The starting design was an 80-residue minibinder that lay with its first strand paired along a strand of the target, a MaoC/PaaZ C-terminal domain-containing protein from Burkholderiales. None of these binders was made or assayed; all structures and binding effects are predictions.

Target sequence: MKPTDKAAPAMTRRMMVQYSGIVQDFNPVHYDDEFAKKLGLPGAIAQGPLTVLLAIDALVAQHGSERLASVQTRLKAPVFPGDELQVKCDEQGNLSMRCGEREVLAGTVNLQDGME

Starting design: DDDDDFDQEIKIIFKRFKKDGKNYVRITAEIRFYDDDDEGKKATVTIEIPKDDEDDILNKSIVLIILAFAQPMAKKLKKR

The predicted pose of the binder on its target:
């Protein structure tokens, strides 16, 4: 497959709030910076599955939705509002999502072969 | 306690098929927690959509992932 090296959509507090409402996950760690700081975090953290959705968005933007056969992920580190995330996928389908040198997600992508 | 949320595996599978002469895509979300000693804790949710709606596939994928997480999280909360 063609390598991917693409910026994900920005992680935003709005996305995090919308996601919390949809999945009914009101853990304050996802919206209350002071609560998160008491836990030793720099601030609120994004939900793991929301990070996966952003990785999928980047893969769709690169390959088109019709090309995706599977995406398997393992979450590695928290994501914060405002984090600039980069999605990389090598020729073998090894997926990585990073904020700078911090890897937040790793996994495997399989594409459906194109008609061409 | 919940530090193991980062050992969560999430897999999305897109399978395309034809039914009654029309094209569809089946999207399956599978979610597994590594530190769960109960190996039966894989939640799976599936949705099928017409191919014409593949540009909306991210919206459908969001719904699918939400359902996949909502059910296992409810089960996890019922465990003491």
């Amino acid at each position: 497959m063609k390598p991917t090296d693409k910026a994900a959509p920005a992680m935003t507090r709005r996305m995090m709030v919308q996601y919390s409402g949809i999945v009914q996950d009101f853990n304050p760690v996802h919206y209350d910076d002071e609560f998160a700081k008491k836990l030793g975090l720099p601030g609120a953290i994004a939900q793991g599955p929301l990070t996966v959705l952003l990785a999928i968005d980047a893969l769709v933007a690169q390959h088109g939705s019709e090309r995706l056969a599977s995406v398997q992920t393992r979450l590695k580190a928290p994501v914060f509002p405002g984090d600039e995330l980069q999605v990389k996928c090598d020729e073998q389908g090894n997926l990585s999502m990073r904020c700078g040198e911090r890897e937040v997600l790793a996994g495997t992508v399989n594409l459906q072969d194109g008609m061409e | 306690d919940d530090d193991d949320d980062f050992d969560q595996e999430i897999k999305i599978i897109f399978k395309r098929f034809k039914k009654d002469g029309k094209n569809y895509v089946r999207i399956t979300a599978e979610i597994r927690f590594y530190d769960d000693d109960d190996e039966g804790k894989k939640a799976t949710v599936t949705i099928e959509i017409p191919k014409d709606d593949e540009d909306d596939i991210l919206n459908k994928s969001i719904v699918l992932i939400i359902l996949a997480f909502a059910q296992p999280m409810a089960k996890k909360l019922k465990k003491r």

Binder Q8, I10, I12 and F14 formed backbone hydrogen bonds with target L75, T73, V71 and A69, respectively. Along this seam, binder I10, I12 and F14 covered a hydrophobic strip that included target P49, V52, I56 and L68. Near one end, binder F6 rested on target L75 through P78 and binder D7 formed a salt bridge with target R74; at the other, binder R16 reached the backbone around target E66.

## Variant 1

The substitutions were I12A, R16A and M73A. Binder I12 had touched target I56, R16 had hydrogen-bonded to target Q112 and the backbone of S65, E66 and L68, and binder M73 had no lasting contact. Computed binding went down sharply, and the starting design remained the template. No reliable pose emerged, possibly because the strand lost hydrophobic and polar anchors together.

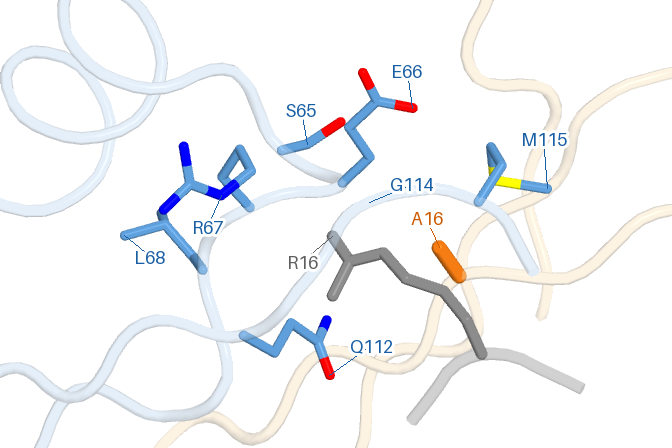
R16A near target S65, E66, L68 and Q112, with the old side chain gray, the new one orange and target residues blue. The close-ups each come from a single predicted structure, whose polar contacts are dashed; the text goes by what most predictions agree on, which may be fewer bonds.

## Variant 2

F6Y, I10A and Y34M changed residues that lay against target L75 through P78, P49 and V52, and R74, respectively. The variant scored below the template. Binder Y6 kept the same partners, M34 only grazed target R74, and A10 retained its strand pairing but lost target P49 and V52. Alanine was probably too short to cover that patch.

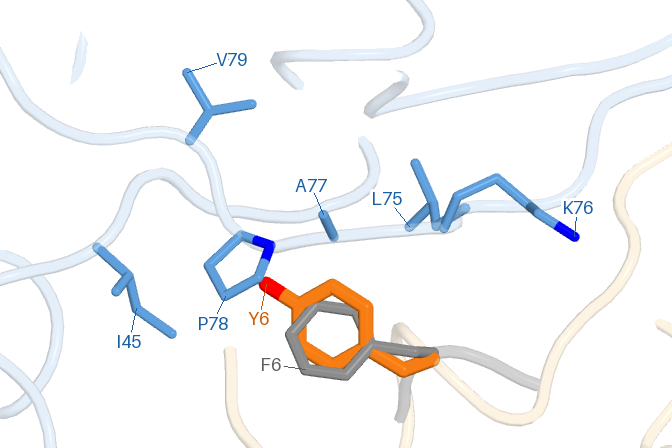
F6Y beside target L75, K76, A77 and P78.

## Variant 3

This variant combined D4T, F6I and F69Y. Of the old residues, only F6 had steady contacts, with target L75 through P78. Computed binding went up, and the variant became the template.

Binder T4 now met target I45, I6 kept target K76 through P78, and Y69 stayed uninvolved. Nearby, binder D3 gained a hydrogen bond to target N27, and D5 one to the backbone of target G48. Shedding a charge and some bulk may have let the N-terminal loop settle, though no substitution was isolated.

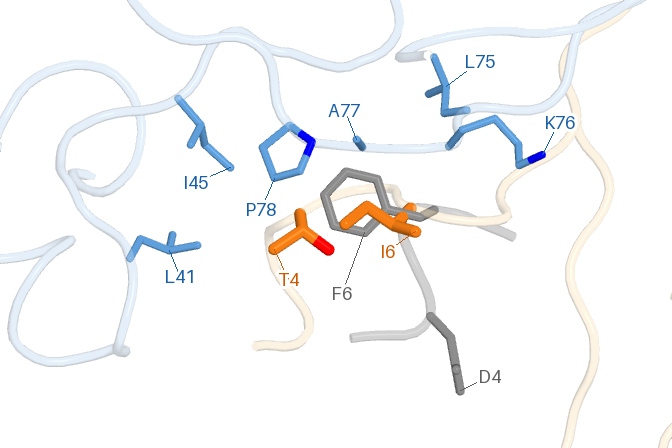
F6I and D4T near target I45, K76, A77 and P78.

## Variant 4

D5G, F14W and R16H replaced residues contacting target G48, L68 and A69, and the backbone around E66, respectively. The variant scored about level with the template, which was kept. Binder G5 lost target G48 and H16 touched only target Q112, while W14 spread over target L68, S70 and V71. The larger ring may have offset the lost hydrogen bonds.

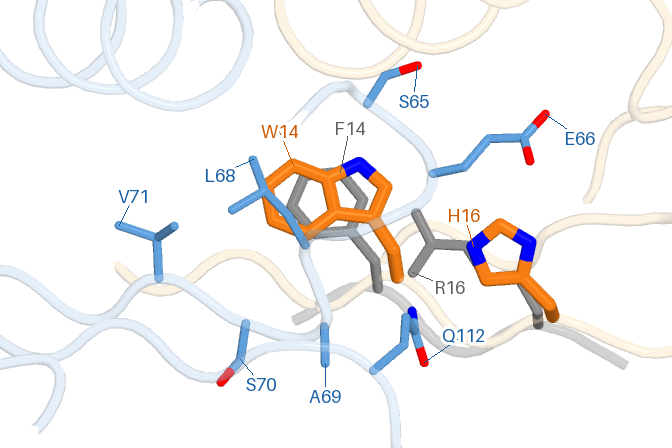
F14W and R16H among target E66, L68, S70, V71 and Q112.

## Variant 5

Next came T4I, I10L and F14Q. Binder T4 had rested on target I45, I10 on target P49 and V52, and F14 on target L68 and A69. This design ranked far worse and could not be placed with confidence. Altered branching at position 10 and a polar amide at 14 may have spoiled the fit to the hydrophobic strip.

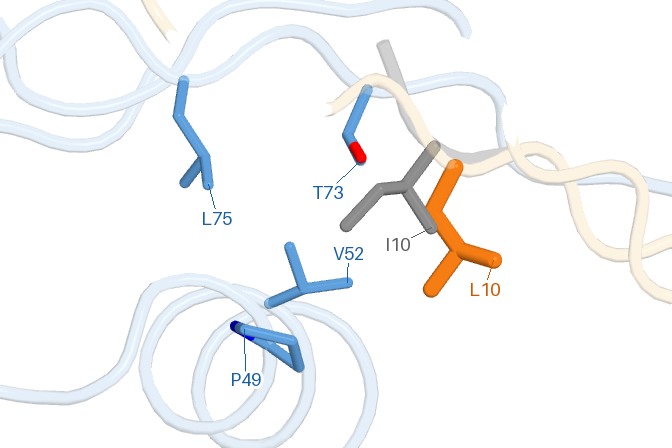
I10L beside target P49, V52, T73 and L75.

## Variant 6

D3N, I10A and A68I altered the partners of target N27 and V29, P49 and V52, and V23, respectively. The result was inferior by the score. Binder N3 preserved its contacts and added target L39, but A10 again lost its hydrophobic partners and I68 left target V23. The lost nonpolar packing was the likelier cost.

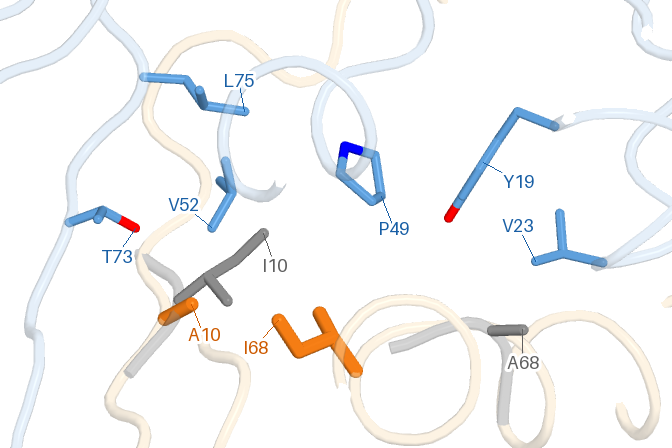
I10A and A68I with target Y19, V23, P49 and V52.

## Variant 7

The substitutions were D3P, E9Y and E54F. Binder D3 had hydrogen-bonded to target N27, E9 had leaned on target R74, and E54 had brushed target S65. Computed binding went down steeply. In a shifted pose, binder Y9 hydrogen-bonded to target R74 and F54 met target S65, but the loop's bonds to target N27 and G48 disappeared. Proline, rigid and without a polar side chain, may have unseated the loop.

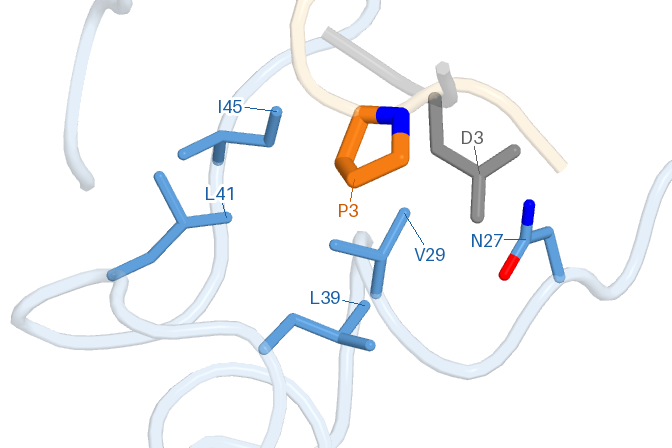
D3P near target N27, V29 and L41.

## Variant 8

I12Y, I13L and D56Q came together. Binder I12 had sat against target I56; I13 had only skimmed target A69 and S70, and D56 target V60 and S65. The variant scored far below the template. Binder Y12 added target V52, L13 met target S70 and Q56 lost contact, while helix residues K60 and Q71 stopped packing against target D57 and P49. The bulky tyrosine perhaps crowded the binder's helix.

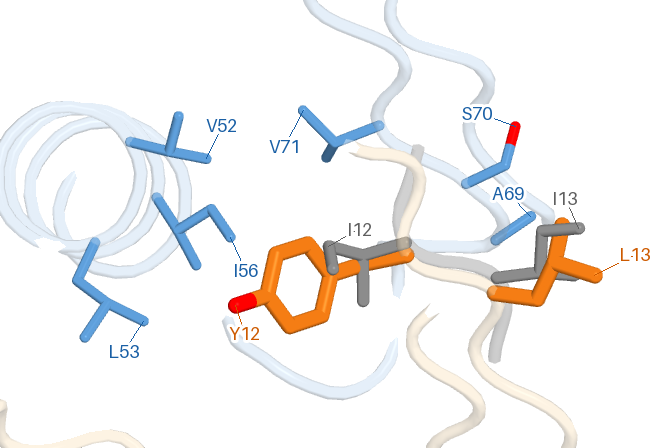
I12Y and I13L near target V52, I56 and S70.

## Variant 9

D7E, R16E and L67K changed the residues that met target R74, the backbone around E66, and P49, respectively. The design ranked far worse, with no dependable pose. Glutamate cannot donate hydrogen bonds to backbone carbonyls and might be repelled by target E66, while lysine brought charge to a nonpolar site; either could have contributed.

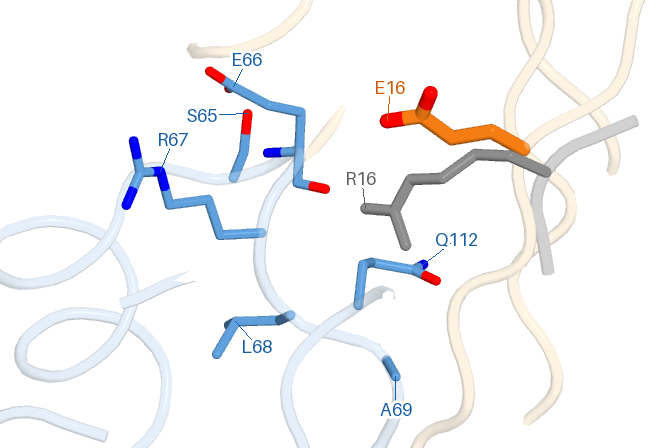
R16E beside target S65, E66 and L68.

## Variant 10

This variant carried K11P, K60Y and L67I. Binder K11 had touched target Q72, K60 had formed a salt bridge with target D57, and L67 had covered target P49. It was far inferior by the score, and its placement was uncertain. Proline lacks a backbone NH and plausibly distorted the pairing strand, although removing the salt bridge may also have mattered.

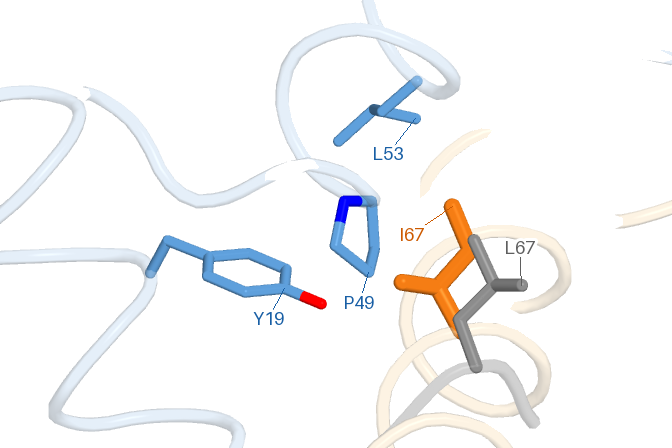
L67I near target Y19, P49 and L53.

## Variant 11

D7A, L67N and Q71Y replaced the salt-bridge partner of target R74 and the helix residues lying on target P49. Computed binding went down. None of the new residues held a contact, the binder shifted, and its loop lost interactions with target N27, I45 and G48. The replaced side chains may have helped orient the whole binder.

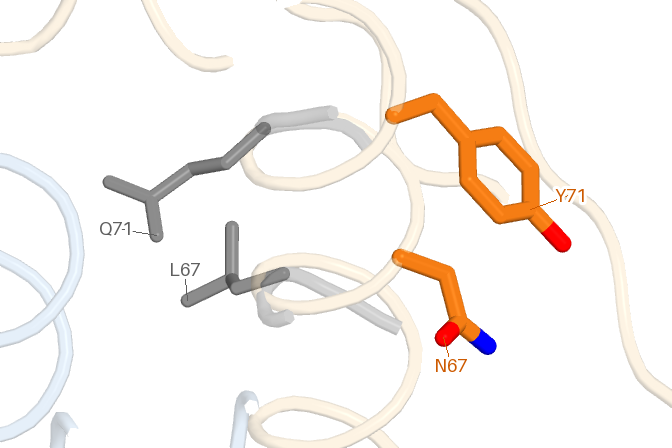
L67N and Q71Y, with the old binder overlaid on the new pose and no target residue near enough to draw.

## Variant 12

I10V, L64I and L67V exchanged aliphatic side chains. Binder I10 had touched target P49 and V52, L64 target Y19, I22 and L53, and L67 target P49. The variant ranked worse. Binder V10 kept target V52 but not P49, and I64 and V67 both lost steady contact. These sites seemed to need reach and shape as well as hydrophobicity; beta-branched residues also suit helices less than leucine does.

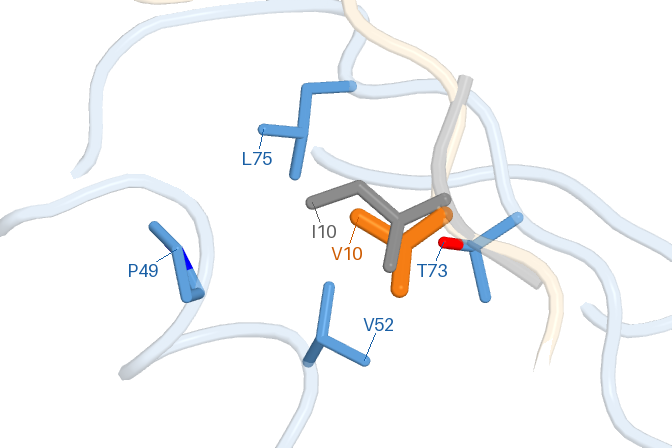
I10V beside target P49, V52 and T73.

## Variant 13

The substitutions were Y34F, E54D and I65V. In the template, binder Y34 and I65 had no persistent contact, and E54 only grazed target S65. The variant scored above the template and replaced it.

Binder F34 lay against target R74, D54 hydrogen-bonded to the backbone of target E66, and V65 stayed off the interface. Binder T4 also gained target L41, and the F14 backbone bonded to target Q112. Together these gains apparently outweighed the proximity of like charges on binder D54 and target E66.

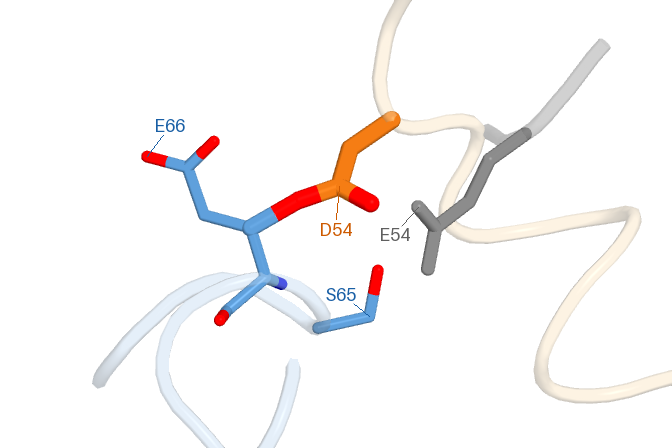
E54D near target S65 and E66, with the old binder overlaid on the new pose.

## Variant 14

Q8L, I62T and M73L were made in the new template. Binder Q8 had paired with the backbone of target L75; the others had no steady partner. Computed binding went down markedly. Binder L8 added packing with target P49 and L75, but D7 lost its pairing with target L75, and R16 and D54 their bonds to target E66. The new side chains' own contacts did not explain the drop.

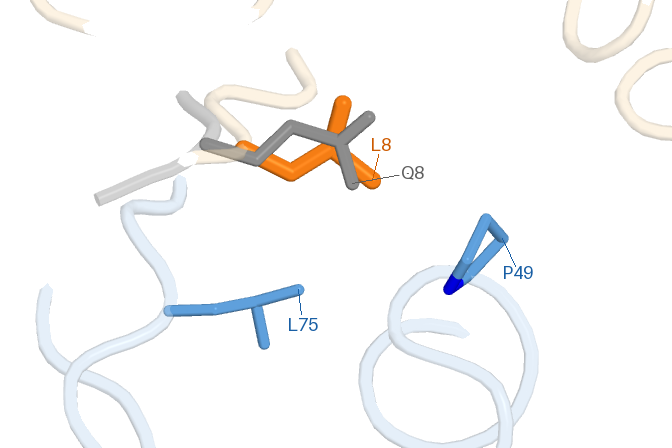
Q8L beside target P49 and L75.

## Variant 15

D5G, Q8L and N59D changed residues hydrogen-bonded to target G48, L75 and S65, respectively. The design scored far below the template. Binder L8 again reached target P49, but D59 lost target S65 and the loop lost contacts with target N27, V29, L41 and G48. Since D5G had been tolerated in variant 4, Q8L or the added negative charge was the likelier cause.

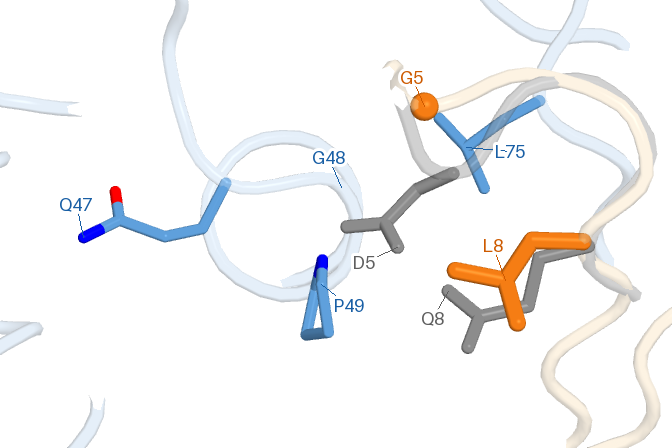
Q8L and D5G near target G48, P49 and L75.

## Variant 16

D2N, R16Q and I47V involved one interface residue, binder R16, which had bonded to the backbone of target S65, E66 and L68. The variant ranked worse. Binder Q16 merely touched target E66, D54 lost that partner, and N2 and V47 stayed uninvolved. Shorter and neutral, glutamine probably could not reproduce arginine's hydrogen bonds.

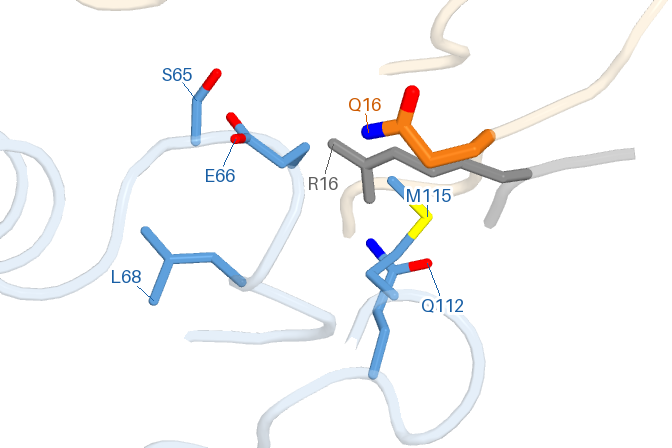
R16Q near target S65, E66 and L68.

## Variant 17

This variant combined T4A, F34Y and L64Q. Binder T4 had touched target L41 and I45, F34 target R74, and L64 target I22 and L53. It proved far inferior by the score. Binder A4 scarcely reached target I45, Y34 added a hydrogen bond to target R74, and Q64 kept its neighbors. An amide against nonpolar residues and a looser loop were plausible costs.

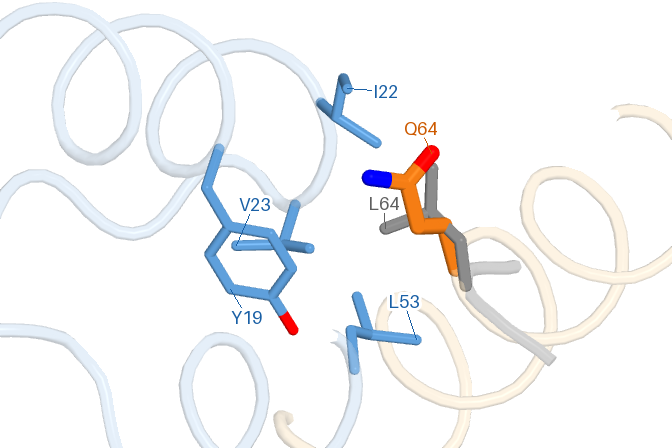
L64Q among target Y19, I22, V23 and L53.

## Variant 18

D1L, D3T and D54Y each replaced an aspartate. Binder D1 had brushed target L39, while D3 and D54 had hydrogen-bonded to target N27 and E66, respectively. Computed binding went down. The pose moved, with binder L1 on target L39 and Y54 bonded to the backbone of target S65, but T3 and T4 lost their contacts. The gains probably did not repay the displaced loop.

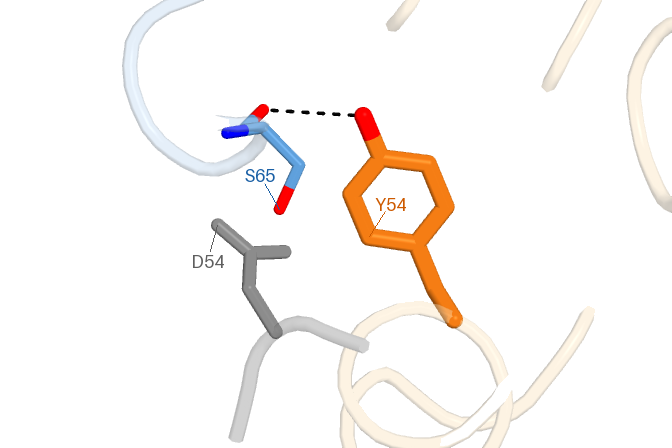
D54Y near target S65, with the old binder overlaid on the new pose.

## The final design and the target's preferences

Variant 13 was the best design and ranked far better than the start, carrying D4T, F6I, Y34F, E54D, I65V and F69Y. Its interface was predicted with confidence.

Final design: DDDTDIDQEIKIIFKRFKKDGKNYVRITAEIRFFDDDDEGKKATVTIEIPKDDDDDILNKSIVLVILAYAQPMAKKLKKR

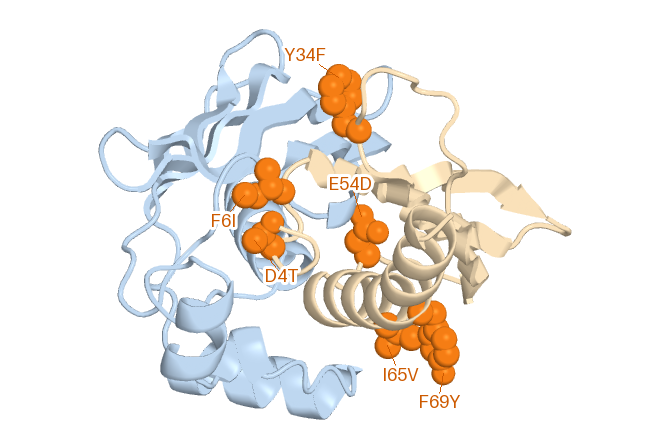
The final complex, with the target pale blue, the binder pale orange and side chains that differ from the start as orange spheres.

The predictions favored an unbroken binder strand paired with target A69 through L75, with isoleucines at binder positions 10 and 12 and an aromatic ring at 14 over the hydrophobic strip. Binder D7 and F34 flanked target R74, and R16 bonded to the backbone around target E66, though histidine was tolerated there alongside W14. On the binder's helix, they favored leucines at 64 and 67 against target I22, P49 and L53, and lysine at 60 opposite target D57.

Both improvements came with new loop contacts. The favored binder had short hydrogen-bonding side chains at 3, 54 and 59, threonine at 4 against target L41 and I45, and isoleucine at 6 beside target K76 through P78.

The predictions disfavored variants with proline in the binder's pairing strand or at 3, leucine at 8, a smaller residue at 10, alanine or tyrosine at 12, an acid at 16, or polar or beta-branched residues at 64 and 67. Because substitutions always came in groups, each of these preferences remains an inference.